Interviewer: The target is a 2',5' RNA ligase from Pelagibacterium, or possibly one domain of it, and the binder is a 68-residue minibinder.
Target sequence: MDAPLLFQQLPLAARPPFYFALRPDVVTAARIRTLARHLQRRDRIGGQLYSADRLHVSLCPIGLDGLRRGDLAAAIHAAAEITLERFPLRFDSTASVRGRGGHCLILRASAQCRGVLRLADVLRHNLAGAGLAVPGGAGDPHLTMIRQTTETPESRLAAPIEWLADEFVLARLGGSANGDLGRWPLKK
Starting binder sequence: MDEIKRLLAEFADEFPGYPDYPARAVKRMLRREGASREEAQEVIDAYREYYGPEHEEGYQALRREFLD

Predicted starting complex, target first:
């Protein structure tokens, strides 16, 4: 029985698609939202700010077309095999990227923020080995601050946004931290 | 079809730089749903709108399978 469509039987918070992600701590999330509001005023732009509990850096999606029986358990098991060390996150610029209904204003990771790419690659490998459909590669690490806004020029931050990635989560697409399905520590 | 389009829109906002993956997912969803030619056209047009010209290969693959 390989039919992929079990999402209708899951609790709403547990329905695919899901994605693995990093979330900022409470203090950093507040700093990000303050920065976003400042940029809205400075650049006279609208759009919808991400609430603090929705801020994240995406690592790897699963289940856009649904999950088969056992796939979620396999994904949770694959995540538990990760033994990578914790790493710093550093975002030193903003950029606009095209999204549905307008542009998204994002934080762009510094070139030195390679830990995110390494974690995303290991997750992709482990998930594919467990039989899940995953992307062939990853985009550049970023954190979206504002959706459905106007395009703005790329700019350097006067003070970078930084925090320590010491765990990753399994999130529901469109969900908040309350609905995260799992959390895994990174090694010290 | 409306649910598929909503998922694609939300995914495009979250993962704009992923090659192939959403096109492969659309293909499987359309097959699973037994989409009519008209239903497939609706979803494939949304895919084109949300992902733009950078994803032309995925768009053409979808058109070949469901519309040609």
């Amino acid at each position: 029985m390989d039919a992929p469509l079990l999402f209708q039987q899951l609790p709403l918070a547990a329905r695919p698609p899901f994605y693995f992600a990093l979330r900022p701590d409470v203090v950093t999330a507040a700093r990000i939202r303050t920065l976003a509001r400042h940029l809205q005023r400075r650049d006279r732009i609208g759009g919808q700010l991400y609430s603090a509990d929705r801020l994240h850096v995406s690592l790897c999606p699963i289940g856009l077309d649904g999950l088969r029986r056992g796939d979620l358990a396999a994904a949770i098991h694959a995540a538990a095999e990760i033994t990578l060390e914790r790493f710093p996150l550093r975002f030193d610029s903003t950029a606009s990227v095209r999204g549905r209904g307008g542009h998204c204003l994002i934080l762009r990771a510094s070139a030195q923020c390679r830990g995110v790419l390494r974690l995303a690659d290991v997750l992709r490998h482990n998930l594919a080995g467990a039989g899940l459909a995953v992307p062939g590669g990853a985009g550049d690490p970023h954190l979206t601050m504002i959706r459905q806004t106007t395009e703005t020029p790329e700019s350097r931050l006067a003070a970078p946004i930084e925090w320590l990635a010491d765990e990753f989560v399994l999130a529901r697409l469109g969900g908040s931290a309350n609905g995260d399905l799992g959390r895994w520590p990174l090694k010290k | 079809m409306d649910e598929i389009k909503r998922l694609l829109a939300e995914f495009a906002d979250e993962f704009p730089g992923y090659p192939d993956y959403p096109a492969r997912a659309v293909k499987r969803m359309l097959r699973r749903e037994g989409a009519s030619r008209e239903e497939a056209q609706e979803v494939i047009d949304a895919y084109r709108e949300y992902y733009g010209p950078e994803h032309e290969e995925g768009y053409q693959a979808l058109r070949r399978e469901f519309l040609d």
What does the binding site look like?

Designer: It is a mixed surface. The target offers greasy patches at Pro61, Leu64 and Pro135, acidic residues at Asp65 and Asp140, and basic ones at Arg15 and Arg100. Tyr19, Tyr50 and His56 add polar groups. The binder covers this with its first two helices and the loop between them. Structures and outcomes alike are computed here; nothing has been measured in the laboratory.

Interviewer: The first design carries p.Ala61Leu, in the binder's fourth helix. What does Ala61 do?

Designer: It has no lasting contact with the target. The design is predicted to bind about as well as the parent sequence, which stays unchanged. Leu61 finds no partner either, so a larger greasy side chain here probably sits too far from the target to matter.

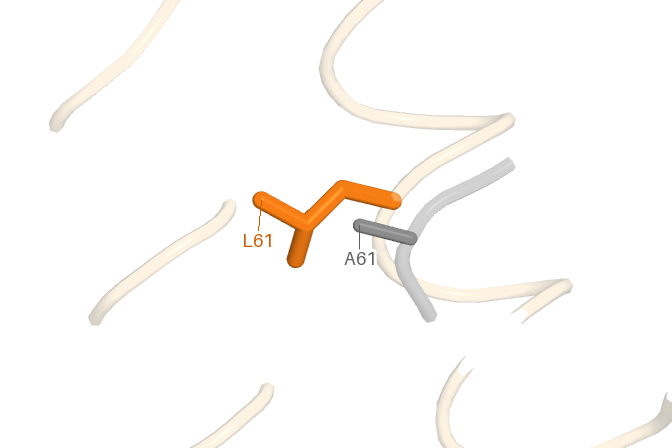
Close-up of p.Ala61Leu, with the old side chain in gray and the new one in orange; no target residue is close enough to be drawn. Only one of the repeated predictions is pictured each time, with dashes for its possible hydrogen bonds; the text goes by what most predictions agree on, which may be fewer bonds.

Interviewer: Next is p.Arg28Gln, in the second helix.

Designer: Arg28 lies against the target's Asp65 and forms a salt bridge with it. With glutamine there, the design is predicted to bind far worse, so the parent sequence stands. The model no longer places the binder dependably, which leaves no new contacts to read. The likely reason is charge: glutamine is neutral and cannot pair with Asp65 as arginine does.

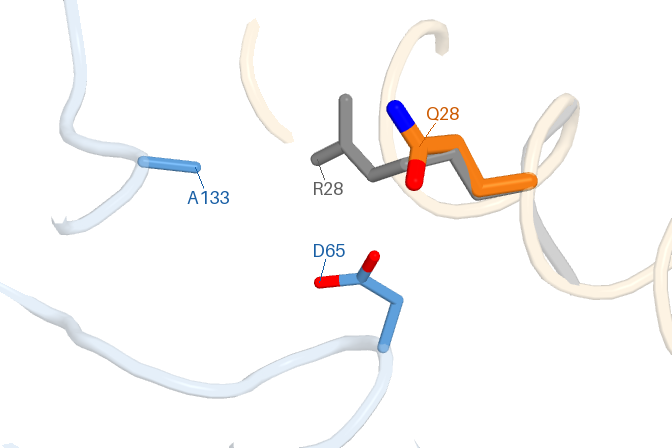
Close-up of p.Arg28Gln, laid onto the earlier design's pose, near target residues Asp65 and Ala133.

Interviewer: Now two mutations together, p.Glu10His and p.Tyr21Leu.

Designer: Glu10, in the first helix, rests on the target's Leu173. Tyr21, in the second, touches Pro61, Leu64, Ala133, Val134 and Pro135, and hydrogen-bonds to the backbone of Gly63. The pair falls far behind in the prediction and is dropped. Again the binder has no trustworthy placement. Leucine is greasy but has no hydroxyl to replace tyrosine's hydrogen bond, which may contribute; the two mutations cannot be separated.

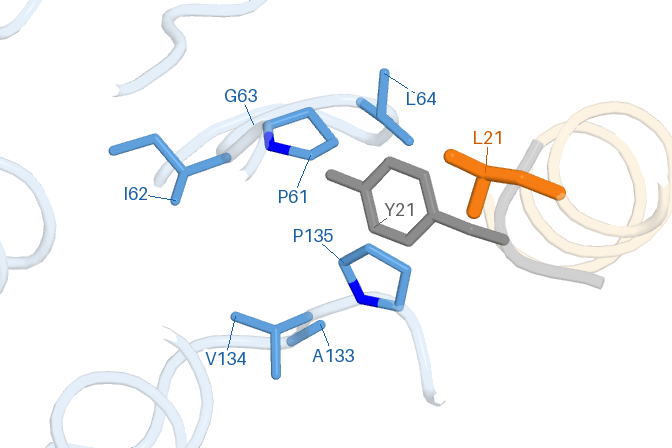
Close-up of p.Tyr21Leu among target residues Pro61, Gly63, Leu64, Val134 and Pro135.

Interviewer: And p.Glu10Arg with p.Glu14Gln?

Designer: Glu10 still rests on Leu173. Glu14, one helical turn along, touches Tyr19, His56 and Leu173 and hydrogen-bonds to His56 and Ser58. The modelled interface deteriorates, and the parent sequence is kept. Yet Arg10 still reaches Leu173, while Gln14 hydrogen-bonds to Tyr19, His56 and the backbone of Gly174. The contacts do not explain the loss.

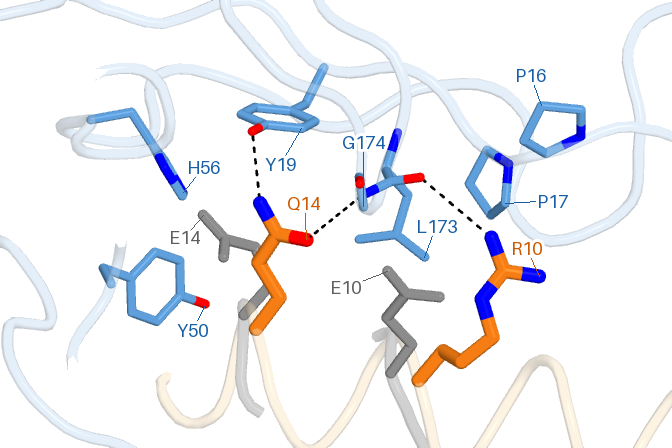
Close-up of p.Glu10Arg and p.Glu14Gln near target residues Tyr19, His56, Leu173 and Gly174.

Interviewer: The next design pairs p.Arg24Lys with p.Pro53Val.

Designer: Arg24, in the second helix, hydrogen-bonds to the backbone of the target's Val134. Pro53, in a later loop, only grazes Arg98. The prediction shows no real change, so neither mutation is carried forward. Both new side chains lack a lasting contact, which suggests these two interactions add little in this setting.

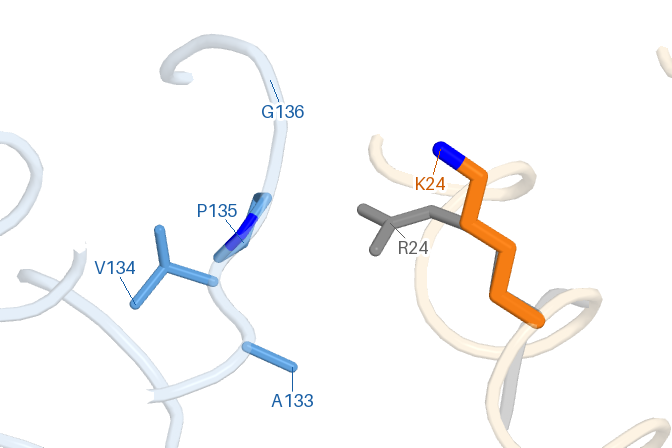
Close-up of p.Arg24Lys beside target residues Ala133, Val134, Pro135 and Gly136.

Interviewer: Then p.Phe15His and p.Pro22Glu.

Designer: Phe15, on the first helix, is buried against Tyr19, Ser58, Cys60 and Pro61 of the target. Pro22, at the start of the second, is just within reach of Leu64. This design is predicted to bind far worse and is set aside, with no reliable pose. Histidine is more polar than phenylalanine and probably suits that largely greasy contact less well, though Glu22 may share the blame.

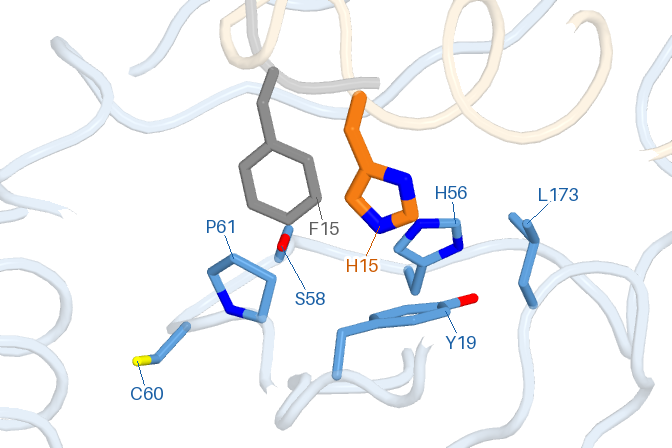
Close-up of p.Phe15His near target residues Tyr19, Ser58, Cys60 and Pro61.

Interviewer: What about p.Glu14Ile together with p.Tyr21Met?

Designer: In the parent sequence, Glu14 still hydrogen-bonds to His56 and Ser58, and Tyr21 still covers the Pro61, Leu64 and Pro135 surface. The pair comes out far behind, so both residues are retained. No dependable pose emerges. Isoleucine cannot make Glu14's hydrogen bonds, and methionine cannot make Tyr21's through a hydroxyl; either loss could contribute.

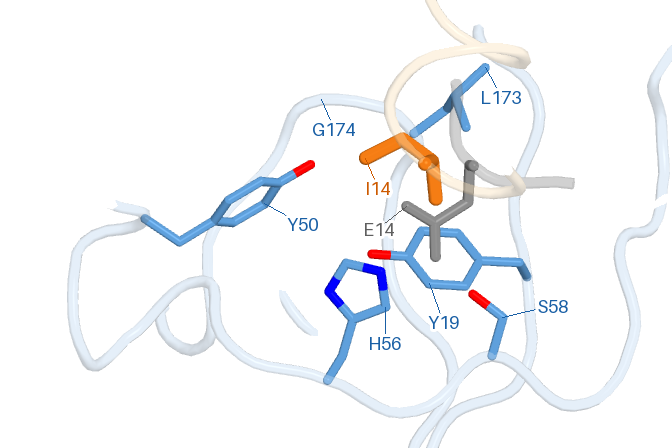
Close-up of p.Glu14Ile near target residues Tyr19, Tyr50, His56, Ser58 and Leu173.

Interviewer: Position 15 returns, alone this time: p.Phe15Met.

Designer: Phe15 has the same greasy surroundings as before. The design comes out ahead in the prediction, and Met15 joins the parent sequence. Methionine keeps Tyr19, Ser58 and Pro61 but gives up Cys60. Nearby, Phe11 now meets Leu173, Asp13 meets Arg100 and Glu14 meets Tyr50. A flexible, greasy side chain may let its neighbours settle better.

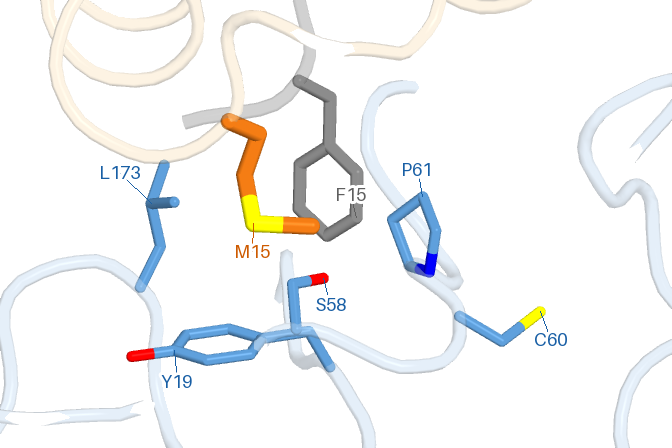
Close-up of p.Phe15Met near target residues Tyr19, Ser58, Cys60, Pro61 and Leu173.

Interviewer: Next, p.Tyr18Phe, in the loop between the first two helices.

Designer: Tyr18 hydrogen-bonds to Ser58 and lies against Ser58, Pro61 and Pro135. The change leaves predicted binding essentially level, and Tyr18 stays. Phe18 loses the hydrogen bond but touches Ser58, Leu59, Cys60, Pro61 and Pro135. Retained aromatic contact probably makes up for the missing hydroxyl.

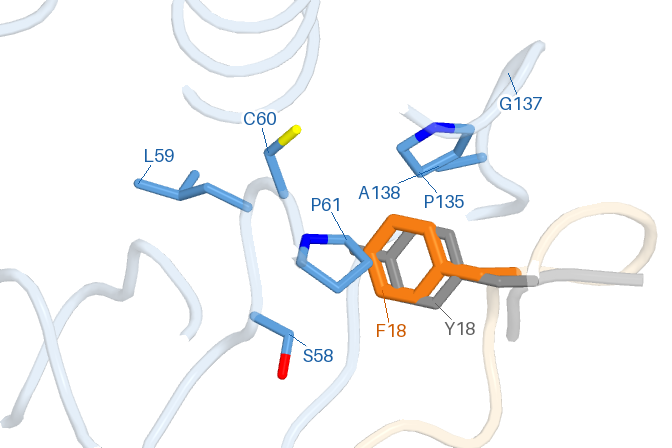
Close-up of p.Tyr18Phe near target residues Ser58, Leu59, Cys60, Pro61 and Pro135.

Interviewer: Now p.Glu10Asp and p.Pro16Tyr.

Designer: Glu10 rests on Leu173, and Pro16, at the start of the loop, touches Val97. The modelled interface improves, so both mutations enter the parent sequence. Asp10 loses its contact. Tyr16 keeps Val97, adds Ile106, Asp140 and His142, and hydrogen-bonds to Arg108 and Asp140. Tyrosine's ring and hydroxyl suit this mixed patch, a plausible source of the gain, although the pair was not split.

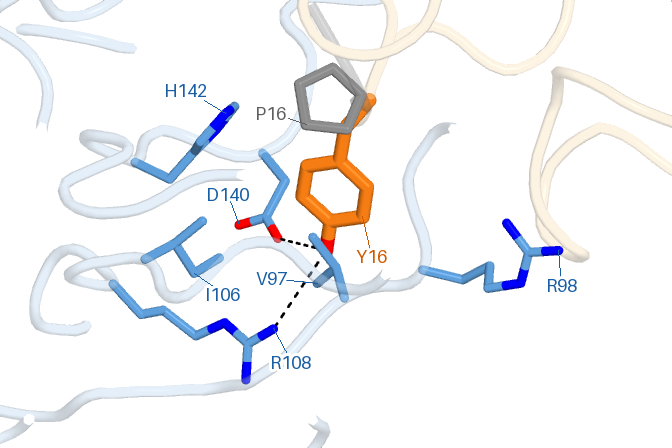
Close-up of p.Pro16Tyr near target residues Val97, Ile106, Arg108, Asp140 and His142.

Interviewer: The following design has p.Leu7Arg and p.Glu14Asp.

Designer: Leu7, early in the first helix, touches Leu64. Glu14 now hydrogen-bonds to Tyr50 and His56 and rests on Leu173. The pair is predicted to bind far worse and goes no further. With no dependable pose, the contacts cannot say which mutation is responsible. Aspartate keeps the charge but is shorter, so it may reach those partners less well.

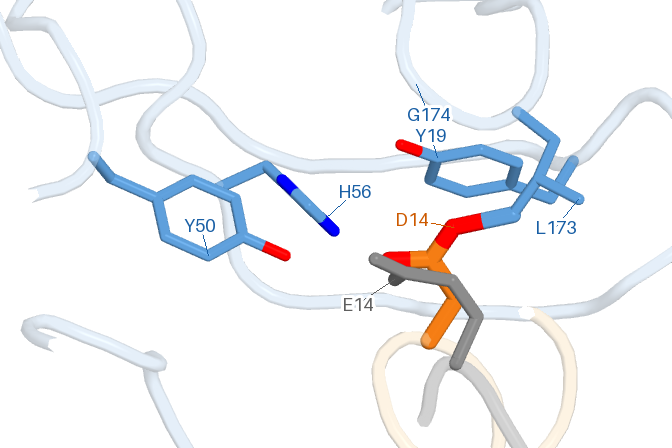
Close-up of p.Glu14Asp near target residues Tyr19, Tyr50, His56 and Leu173.

Interviewer: And p.Gly17Asp, by itself?

Designer: Gly17, in the loop, lightly brushes the target's Gly139 and Asp140. Predicted binding drops sharply, and glycine remains. The binder loses its dependable placement. Aspartate brings a negative charge towards Asp140, so repulsion is a likely cause.

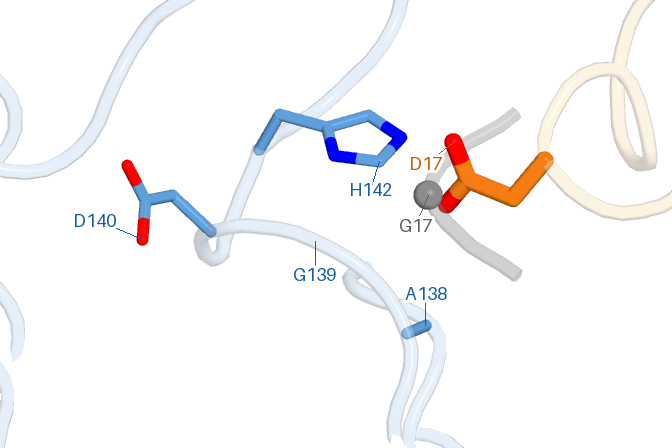
Close-up of p.Gly17Asp near target residues Ala138, Gly139, Asp140 and His142.

Interviewer: What happens with p.Arg6Ser and p.Leu7Phe?

Designer: Arg6 makes a marginal contact with Ala13, and Leu7 touches Leu64. The design lands far behind the parent sequence, which is kept. Oddly, Ser6 gains a hydrogen bond to Arg100, and Phe7 touches both Pro17 and Leu64. Those contacts give no reason for the drop.

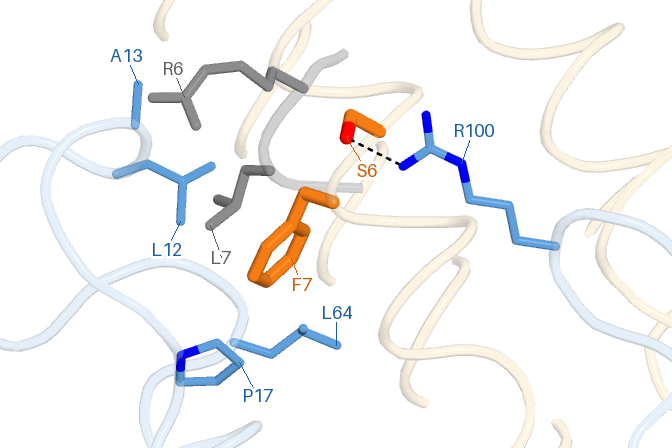
Close-up of p.Arg6Ser and p.Leu7Phe near target residues Ala13, Pro17, Leu64 and Arg100.

Interviewer: Then p.Glu14Asp again, now with p.Arg28Lys.

Designer: Glu14 hydrogen-bonds to Tyr50 and His56 and rests on Leu173; Arg28 holds its salt bridge to Asp65. The pair is predicted to bind worse, and neither mutation is adopted. Lys28 keeps the salt bridge, but Asp14 touches only Tyr19 and Leu173. The shorter acid's lost hydrogen bonds are the likelier weakness.

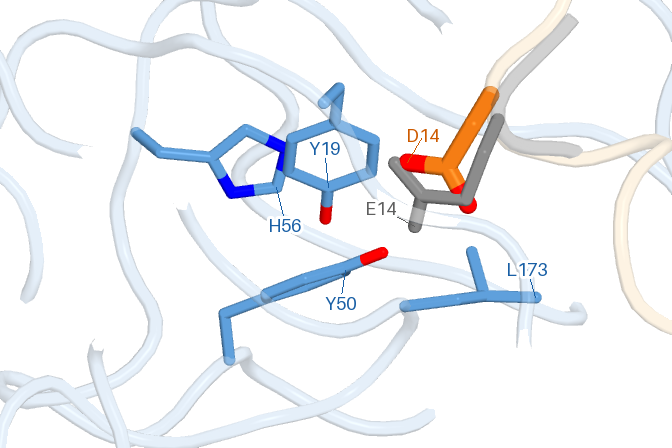
Close-up of p.Glu14Asp near target residues Tyr19, Tyr50, His56 and Leu173.

Interviewer: Next come p.Glu14Trp and p.Arg24Tyr.

Designer: Glu14 has those same partners, and Arg24 hydrogen-bonds to the backbone of Val134. The prediction puts this design far behind, so the parent sequence holds. Trp14 still hydrogen-bonds to Tyr50 and His56, and Tyr24 touches Ala133. Tyr16, however, loses Asp140. Bulky side chains may have shifted the binder, but the contacts do not settle it.

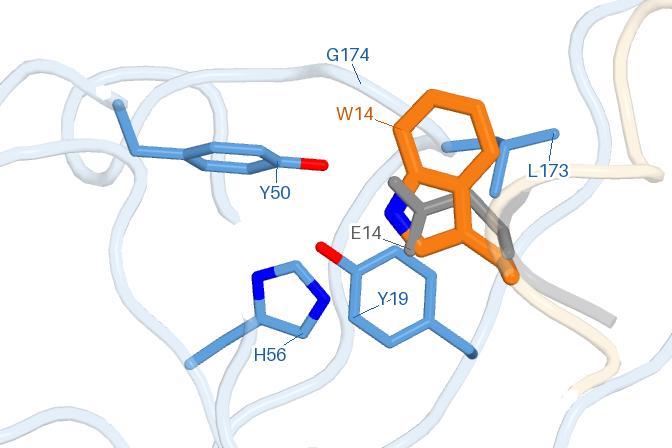
Close-up of p.Glu14Trp near target residues Tyr50, His56, Leu173 and Gly174.

Interviewer: Now p.Ala9Met with p.Tyr18Met.

Designer: Ala9, in the first helix, sits against Arg100. Tyr18 hydrogen-bonds to Ser58 and to the backbone of Ser58 and Leu59, while touching Pro61, Pro135 and Gly139. The modelled interface deteriorates badly, and both mutations are rejected. Met9 still meets Arg100. Met18 keeps Pro61, Pro135 and Gly139 but none of the hydrogen bonds; losing both aromatic ring and hydroxyl may hurt.

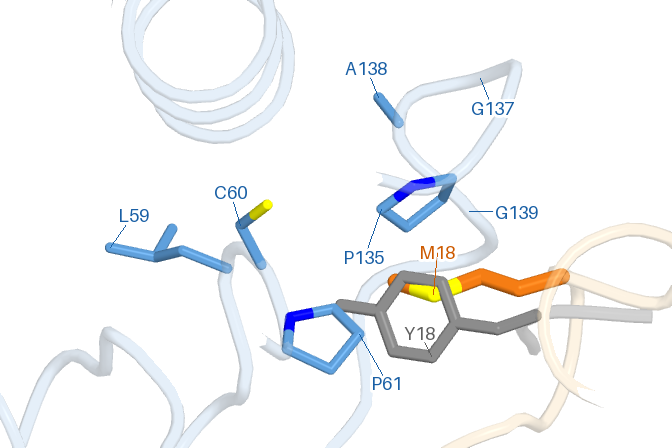
Close-up of p.Tyr18Met near target residues Leu59, Pro61, Pro135 and Gly139.

Interviewer: And p.Leu7Arg with p.Ala25Ser?

Designer: Leu7 touches Leu64; Ala25, in the second helix, touches Leu64 and Asp65. This design is predicted to bind better, and both mutations are carried forward. Arg7 hydrogen-bonds to the backbone of Leu12, Arg15, Gly63 and Leu64, while Ser25 keeps only Leu64. Arginine's long, polar side chain probably helps, though the pair is untested separately.

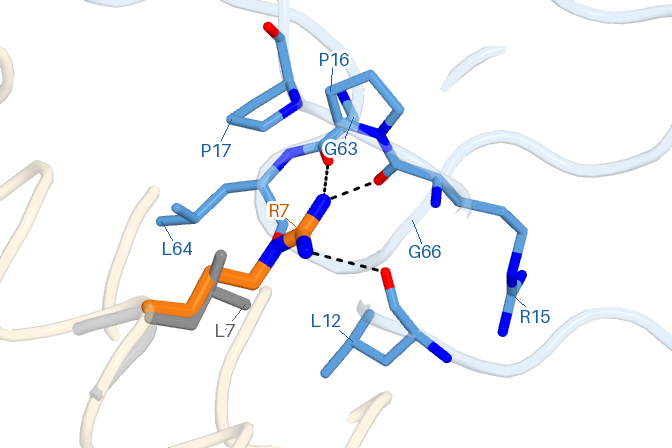
Close-up of p.Leu7Arg near target residues Leu12, Arg15, Pro17, Gly63 and Leu64.

Interviewer: Which design finishes best overall?

Designer: That one. It combines p.Leu7Arg, p.Glu10Asp, p.Phe15Met, p.Pro16Tyr and p.Ala25Ser, and is predicted to bind far better than the starting design.
Final binder sequence: MDEIKRRLADFADEMYGYPDYPARSVKRMLRREGASREEAQEVIDAYREYYGPEHEEGYQALRREFLD

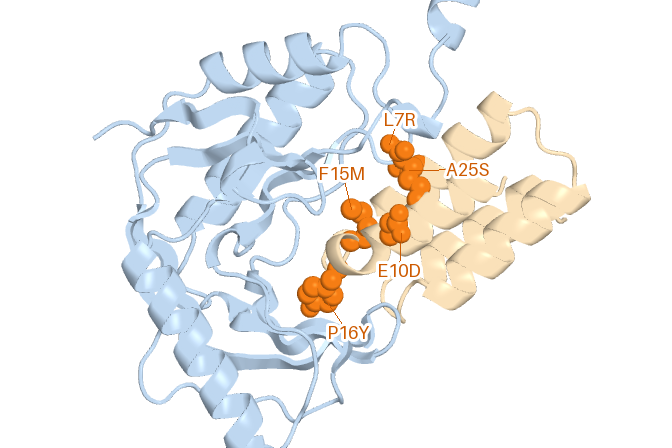
The whole final complex, with the target in pale blue, the binder in pale orange and the side chains that differ from the start as orange spheres.

Interviewer: So what does this target want from a binder?

Designer: The predictions favor a greasy, flexible side chain at position 15, against Tyr19 and Pro61: methionine beats phenylalanine. They favor a positive charge at 28 facing Asp65, with arginine the safest choice, since lysine keeps the salt bridge but was tried only in a losing pair. Position 18 wants an aromatic, tyrosine or phenylalanine. Tyrosine also looks best at 21, and glutamate at 14, where every replacement lost, though always alongside another mutation.

Tyrosine at 16 and arginine at 7 look promising for the mixed patch around Asp140 and the backbone near Leu64. Both gained in pairs, and arginine at 7 also appeared in a losing one. What to avoid is clearest at 17: keep glycine, and keep negative charge away from Asp140. Position 61 offers little, because it lies off the interface.